# Mutating a nanobody against a C40 family peptidase

The target is a C40 family peptidase from Levilactobacillus.

Target sequence: MGGITPAGVDCSGLVYALHRALGYAIPRDAQDQFANGYPIAPEELVAGDLVFFAQDHGTGTIHHVGLYAGNGQMIHAPKPGKKVQLAPLTTTELAPEYAGARRFWQ

Starting nanobody, numbered sequentially along the chain: QVQLVESGGGLVQAGGSLRLSCAASGRTSGISRMGWFRQAQGKEREFVATIALKVGLTYYTNSVKGRFTISRDDATNTVYLQMNSLKPEDTAIYYCAARRKPSTEKYMKPSDVDYWGQGTQVTVSS

Co-folded model of the target and the binder:
Amino acid sequence: MGGITPAGVDCSGLVYALHRALGYAIPRDAQDQFANGYPIAPEELVAGDLVFFAQDHGTGTIHHVGLYAGNGQMIHAPKPGKKVQLAPLTTTELAPEYAGARRFWQ
Amino acid sequence: QVQLVESGGGLVQAGGSLRLSCAASGRTSGISRMGWFRQAQGKEREFVATIALKVGLTYYTNSVKGRFTISRDDATNTVYLQMNSLKPEDTAIYYCAARRKPSTEKYMKPSDVDYWGQGTQVTVSS
């Protein structure tokens, strides 16, 4: 609540809206974002990169995406209707499901 | 120009725990990942676990998920492998490994490794 909860924004919608605001076209849903972005190694992550999480310990179906914010953290909408939050990549329940990263703005 | 020194191996009964350490020295600033491989008698060296040093993301081979944890101490350039619920099939020489080149792959192959440690024996008795 608190006026910061984005009504109707899901994980892929958040990163979609942020890219649109900067003039970059990206797919609307997470599966297509993962399929079409330029692959980024973990060692090359910079703020603005998309980070993805998938079933089956990161090898199955993509179910979540966040925006890397630097310093091992991401900005994401955990579920539709939930507040956008800053979360560590490595200490969340999502960490074991890391699937890879993608960049569209380069 | 990088030297990797393992320690912490030994003999342990099934169900027990061991913690391996790998200290890296030399020109370590260009290393992108460190990890562990193991080689059982008569088998090829196989991937166990890796950690991407910049962001701390980890990946494990299926047979050790939930039992082994890789971690790092950046202040000492040391990577650890905590091995819990050990089984006789975990018996092997464990090798620390490091690579320089970034990768979008979650694991490492032996051919991707730039530096190997000398290995430390882990023996799990039944």

Every structure and binding effect here is a computer prediction, not a measurement.

## CDR2 against the target's loops

Trial 1 puts phenylalanine in place of the binder's Ala52, which only grazes target Pro42 and Glu43. As a result, predicted affinity rises, and the mutation is kept. The ring rests against target Pro42 and Tyr98, probably covering nonpolar surface that a methyl group cannot reach. Nearby, binder Val55 shifts from target Pro42 to Tyr68 and Leu89.

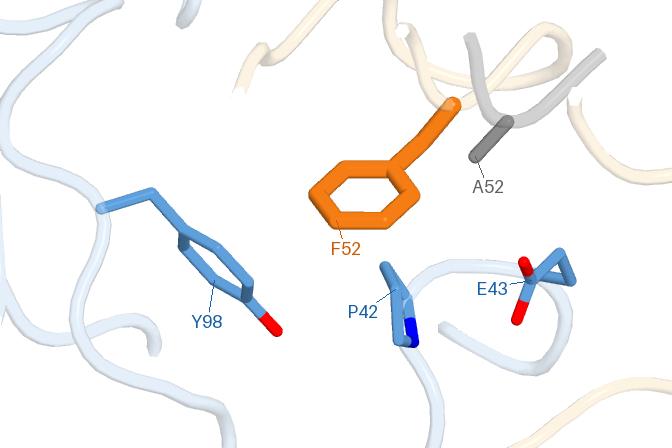
Phenylalanine in place of Ala52, with the old side chain gray, the new one orange, and target Pro42, Glu43 and Tyr98 blue. These views use one predicted model apiece and draw its polar contacts as dashes; the text counts only contacts that most of the models share.

Trial 2 puts glutamate in place of Gly56 and aspartate in place of Thr58. The glycine brushes target Thr90, and the threonine brushes Ala95 and Pro96. Following these mutations, the target is expected to be bound far worse than by the best design so far. No reliable binding pose emerges, so the cause is unclear; added negative charge or lost glycine flexibility could contribute.

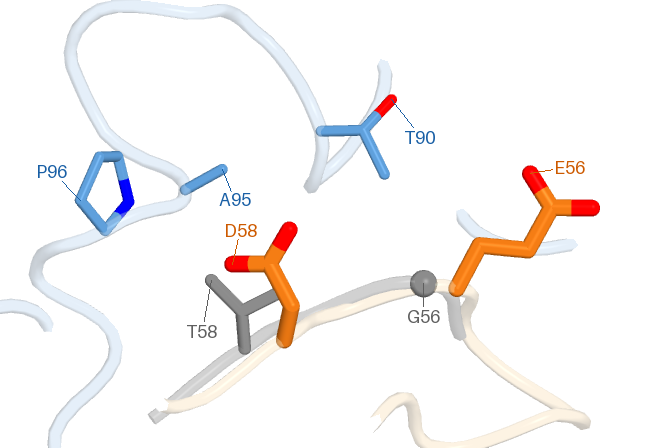
Glutamate in place of Gly56 and aspartate in place of Thr58, near target Thr90, Ala95 and Pro96.

## Around the target's Glu43

Trial 3 puts asparagine in place of Arg33, which forms a salt bridge with target Glu43, and isoleucine in place of Pro102, which lies against target Glu43 and Glu44. The predicted effect is a large impairment. The complex cannot be modelled with confidence. Neutral asparagine cannot keep the salt bridge, though the isoleucine may share the blame.

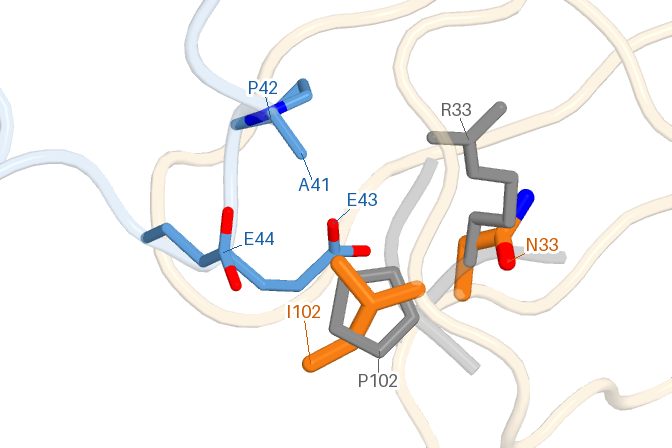
Asparagine in place of Arg33 and isoleucine in place of Pro102, near target Glu43 and Glu44.

Trial 4 puts glutamate in place of Ser32, which touches target Glu43, and isoleucine in place of Leu57, which sits on target Leu89 and Tyr98. As a result, much of the computed affinity is lost, and the binder's placement becomes uncertain. The new glutamate may repel Glu43, or isoleucine's branch near the backbone may fit poorly.

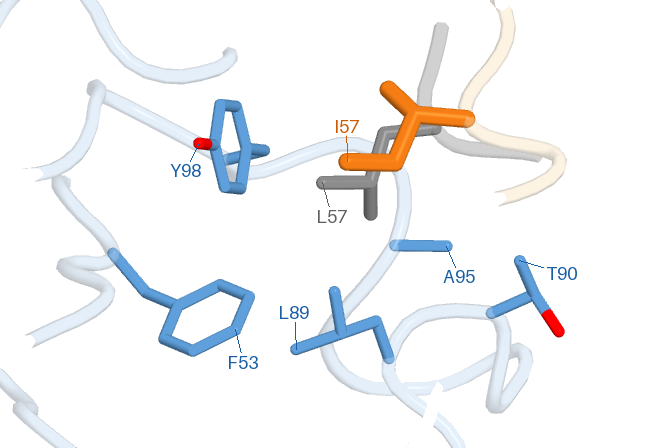
Isoleucine in place of Leu57, near target Leu89 and Tyr98.

Trial 5 puts aspartate in place of Ser103, whose backbone hydrogen-bonds to target Glu43. Following this mutation, modelled binding is far weaker than for the best design so far. There is no dependable structure to inspect, but repulsion between neighbouring carboxylates is a plausible cause.

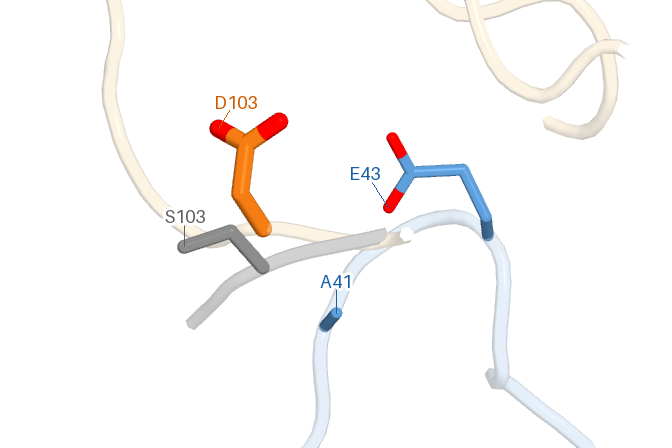
Aspartate in place of Ser103, near target Ala41 and Glu43.

Trial 6 puts phenylalanine in place of Lys54 and aspartate in place of Glu105. The lysine leans on target Glu43 and hydrogen-bonds to the backbone of Leu45, while the glutamate has no lasting target contact. The prediction is a severe impairment, with no settled pose. Phenylalanine offers neither lysine's charge nor its hydrogen bond, making it the likelier culprit, although it is not tested alone.

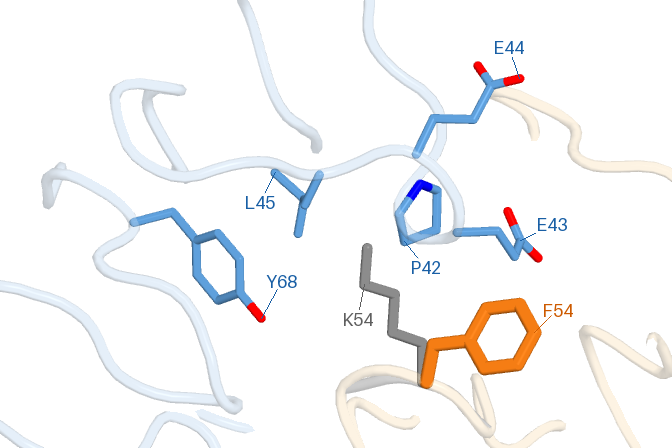
Phenylalanine in place of Lys54, near target Glu43 and Leu45.

## The target's nonpolar patch and its borders

Trial 7 puts proline in place of Leu57, the binder residue lying on target Leu89 and Tyr98. As a result, predicted affinity drops sharply, and no convincing complex forms. Proline has less reach and constrains the backbone, so it may both uncover the patch and distort CDR2.

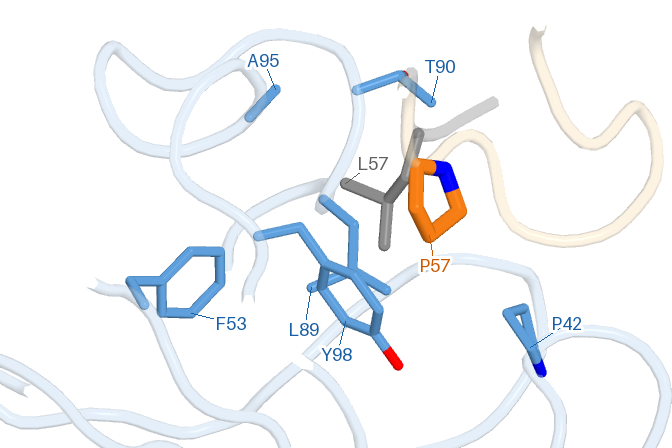
Proline in place of Leu57, near target Leu89, Ala95 and Tyr98.

Trial 8 puts isoleucine in place of Val55, which contacts target Tyr68 and Leu89, and histidine in place of Pro102, which contacts target Glu43 and Glu44. Following these mutations, the target is expected to be bound better than by the best design so far, and both join Phe52. Ile55 meets target Pro42, Leu45 and Leu89. His102 retains proline's contacts and adds a hydrogen bond to Glu44. Fuller nonpolar packing, the new bond or both could explain the gain.

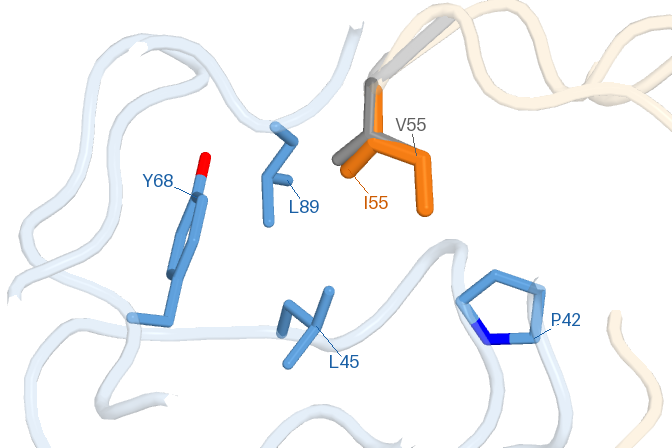
Isoleucine in place of Val55, near target Pro42, Leu45, Tyr68 and Leu89.

Trial 9 puts glycine in place of Arg33, the salt-bridge partner of target Glu43, and aspartate in place of Tyr59, which rests on target Thr59. The computed effect is a large impairment, leaving no trustworthy pose. Losing either the charge pair or the aromatic ring could be responsible.

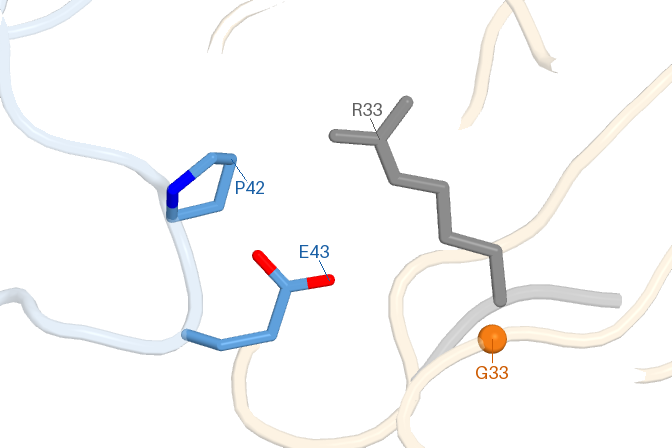
Glycine in place of Arg33, near target Pro42 and Glu43.

Trial 10 puts leucine in place of Phe52, which covers target Pro42 and Tyr98, and tyrosine in place of Leu57, which now touches target Leu89, Thr90, Ala95 and Tyr98. As a result, a great deal of predicted affinity is lost. Tyr57 keeps the old contacts and adds a hydrogen bond to the backbone of Leu89, and binder Arg99 gains a salt bridge to target Glu43. However, binder Leu52 reaches only Pro42, and binder Lys106 also stops packing against Tyr98. New polar contacts apparently cannot make up for poorer packing on that target ring, though tyrosine's bulk may also cost something.

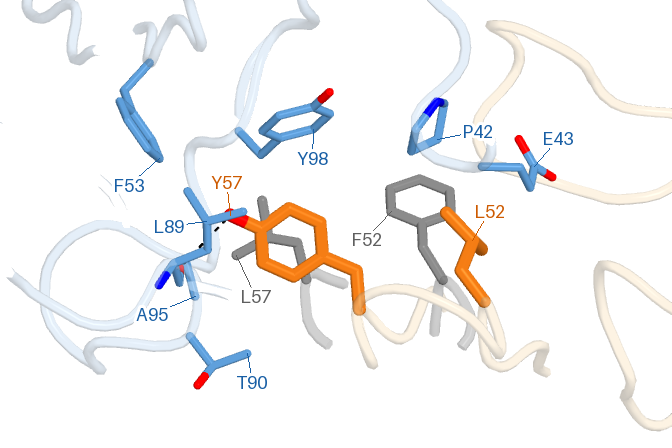
Leucine in place of Phe52 and tyrosine in place of Leu57, near target Pro42, Leu89 and Tyr98.

Trial 11 puts histidine in place of Leu57, on that same patch, and phenylalanine in place of Thr58, which now hydrogen-bonds to the backbone of target Ala95. Following these mutations, modelled binding falls far below that of the best design so far, and the pose is unresolved. Histidine may be too polar here, and phenylalanine may disrupt the close approach to Ala95.

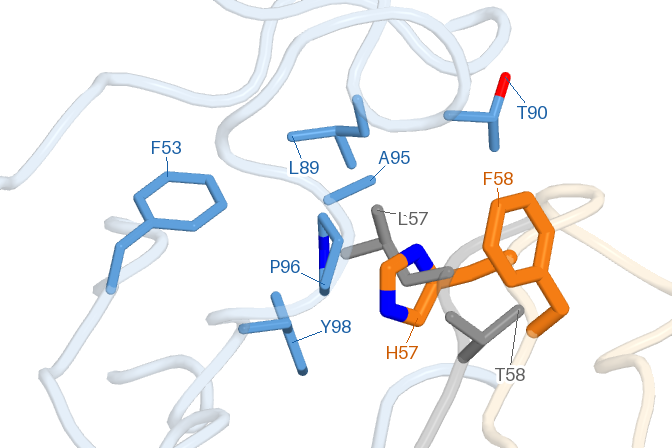
Histidine in place of Leu57 and phenylalanine in place of Thr58, near target Leu89, Ala95 and Tyr98.

## From the target's Glu43 across to Tyr98 and Thr59

Trial 12 puts histidine in place of Arg33, which both lies against target Glu43 and pairs with its charge. The predicted effect is a major impairment, with no credible placement of the binder. This mutation isolates position 33, and suggests that arginine's reach and positive charge matter, since histidine, asparagine and glycine are all shorter and largely or wholly neutral.

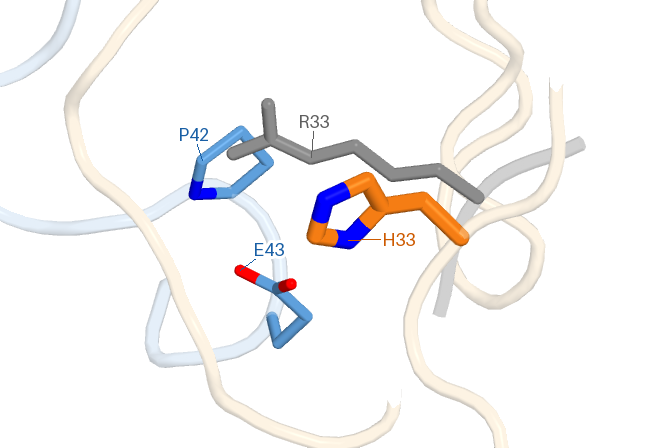
Histidine in place of Arg33, near target Pro42 and Glu43.

Trial 13 puts arginine in place of Ser32, beside target Glu43, and aspartate in place of Lys106, which lies on target Tyr98 and Ala99 and hydrogen-bonds to the backbone of Gly58. As a result, computed affinity falls steeply, and the geometry is too uncertain to read. Arginine may crowd its site despite a complementary charge, or aspartate may bring a charge against nonpolar surface.

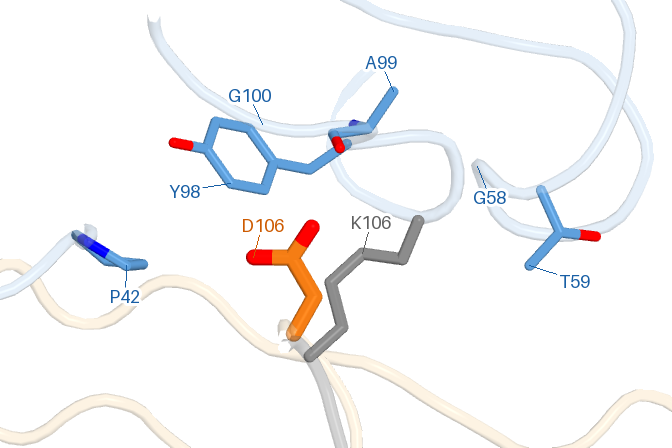
Aspartate in place of Lys106, near target Gly58, Tyr98 and Ala99.

Trial 14 puts methionine in place of Leu57, which contacts target Leu89, Thr90, Ala95 and Tyr98, and leucine in place of Lys106, which contacts target Gly58, Tyr98 and Ala99. Following these mutations, the target is predicted to be bound better than by the best design so far, and both are carried forward. Met57 keeps the same partners. Leu106 gives up the Gly58 hydrogen bond but adds target Pro42, while binder Ile55 moves from target Leu89 to Tyr98. A more complete nonpolar cluster around Pro42 and Tyr98 is a likely reason, though neither mutation can be credited alone.

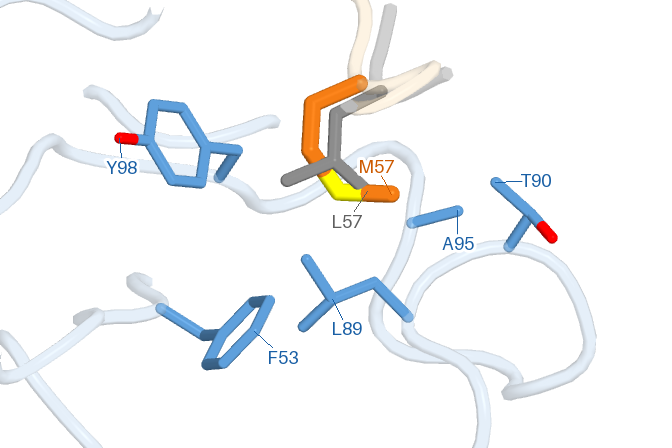
Methionine in place of Leu57, near target Leu89, Thr90, Ala95 and Tyr98.

Trial 15 puts phenylalanine in place of Tyr59, which touches target Thr59, and glutamate in place of Tyr107, which has no consistent target contact. The predicted effect is roughly a wash, so neither is kept. Phe59 still meets Thr59, and Glu107 finds no steady partner, suggesting that the hydroxyl of binder Tyr59 contributes little.

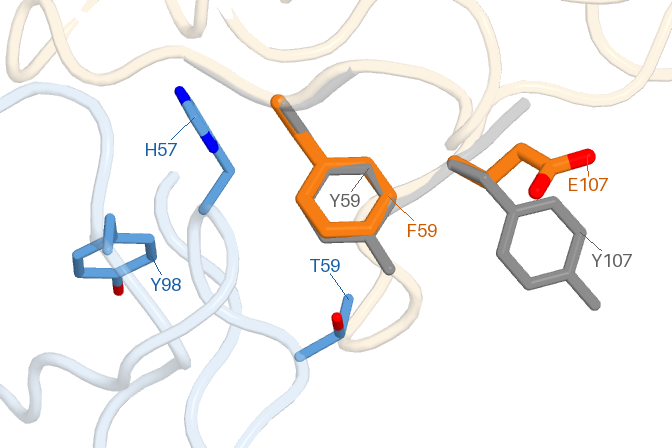
Phenylalanine in place of Tyr59 and glutamate in place of Tyr107, with target His57, Thr59 and Tyr98.

Trial 16 puts phenylalanine in place of Ser32, next to target Glu43, and arginine in place of His102, which touches target Glu43 and hydrogen-bonds to Glu44. As a result, expected affinity is greatly reduced, and no clear pose remains. Both replacements are larger, so crowding around the glutamates is one possible explanation.

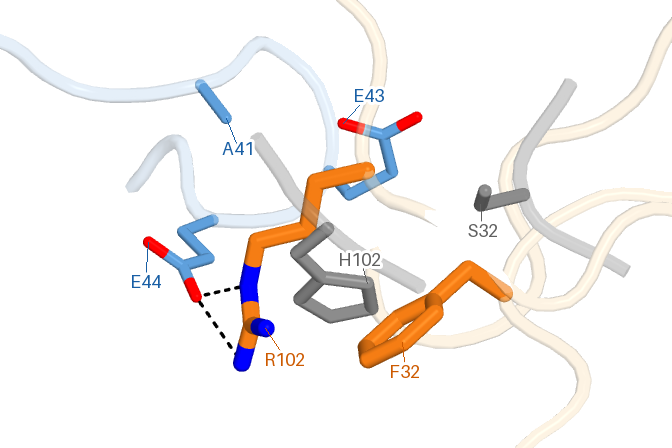
Phenylalanine in place of Ser32 and arginine in place of His102, near target Ala41, Glu43 and Glu44.

Trial 17 puts glycine in place of Phe52, which sits on target Pro42 and Tyr98, and tryptophan in place of Tyr59, which sits on target Thr59. Following these mutations, predicted binding is far poorer than for the best design so far, with no reliable complex. Glycine probably leaves a hole in the nonpolar cluster, and tryptophan may be too large for its site.

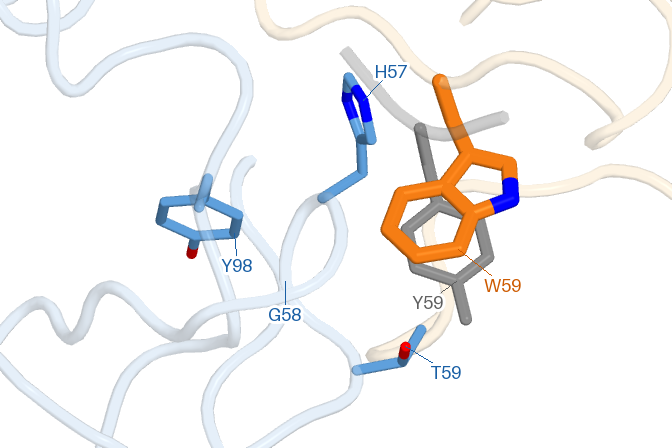
Tryptophan in place of Tyr59, near target His57, Thr59 and Tyr98.

## The whole interface

The best design overall comes from trial 14 and carries Phe52, Ile55, Met57, His102 and Leu106. Its interface is confidently modelled, and it is predicted to bind far better than the starting nanobody.

Final sequence: QVQLVESGGGLVQAGGSLRLSCAASGRTSGISRMGWFRQAQGKEREFVATIFLKIGMTYYTNSVKGRFTISRDDATNTVYLQMNSLKPEDTAIYYCAARRKHSTELYMKPSDVDYWGQGTQVTVSS

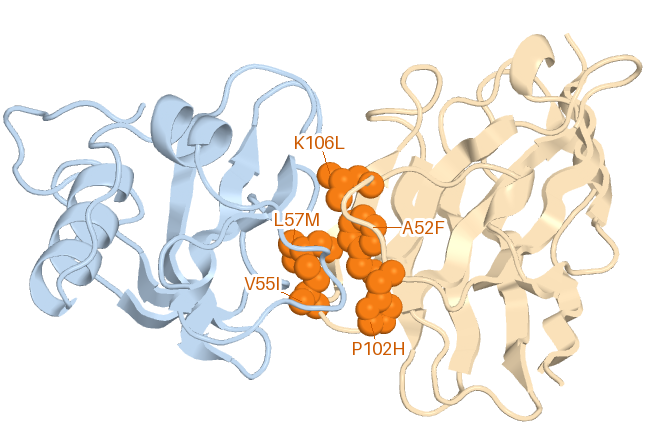
The final complex, with the target pale blue, the binder pale orange and side chains that differ from the start as orange spheres.

The predictions favor a nonpolar core over target Pro42, Leu45, Leu89 and Tyr98: an aromatic ring at binder position 52, with aliphatic side chains such as Ile55, Met57 and Leu106 around it. At binder position 59, either tyrosine or phenylalanine appears to suit target Thr59.

Around target Glu43 and Glu44, they favor the binder's Arg33 for its salt bridge, His102 for its hydrogen bond, Lys54 for its reach to the Leu45 backbone, and small serines at 32 and 103.

The clearest things to avoid, each tested alone, are histidine at binder position 33, proline at 57 and aspartate at 103. Paired mutations also argue, less firmly, against shrinking Phe52, enlarging Ser32, replacing Thr58 or trading packing on target Tyr98 for extra polar contacts.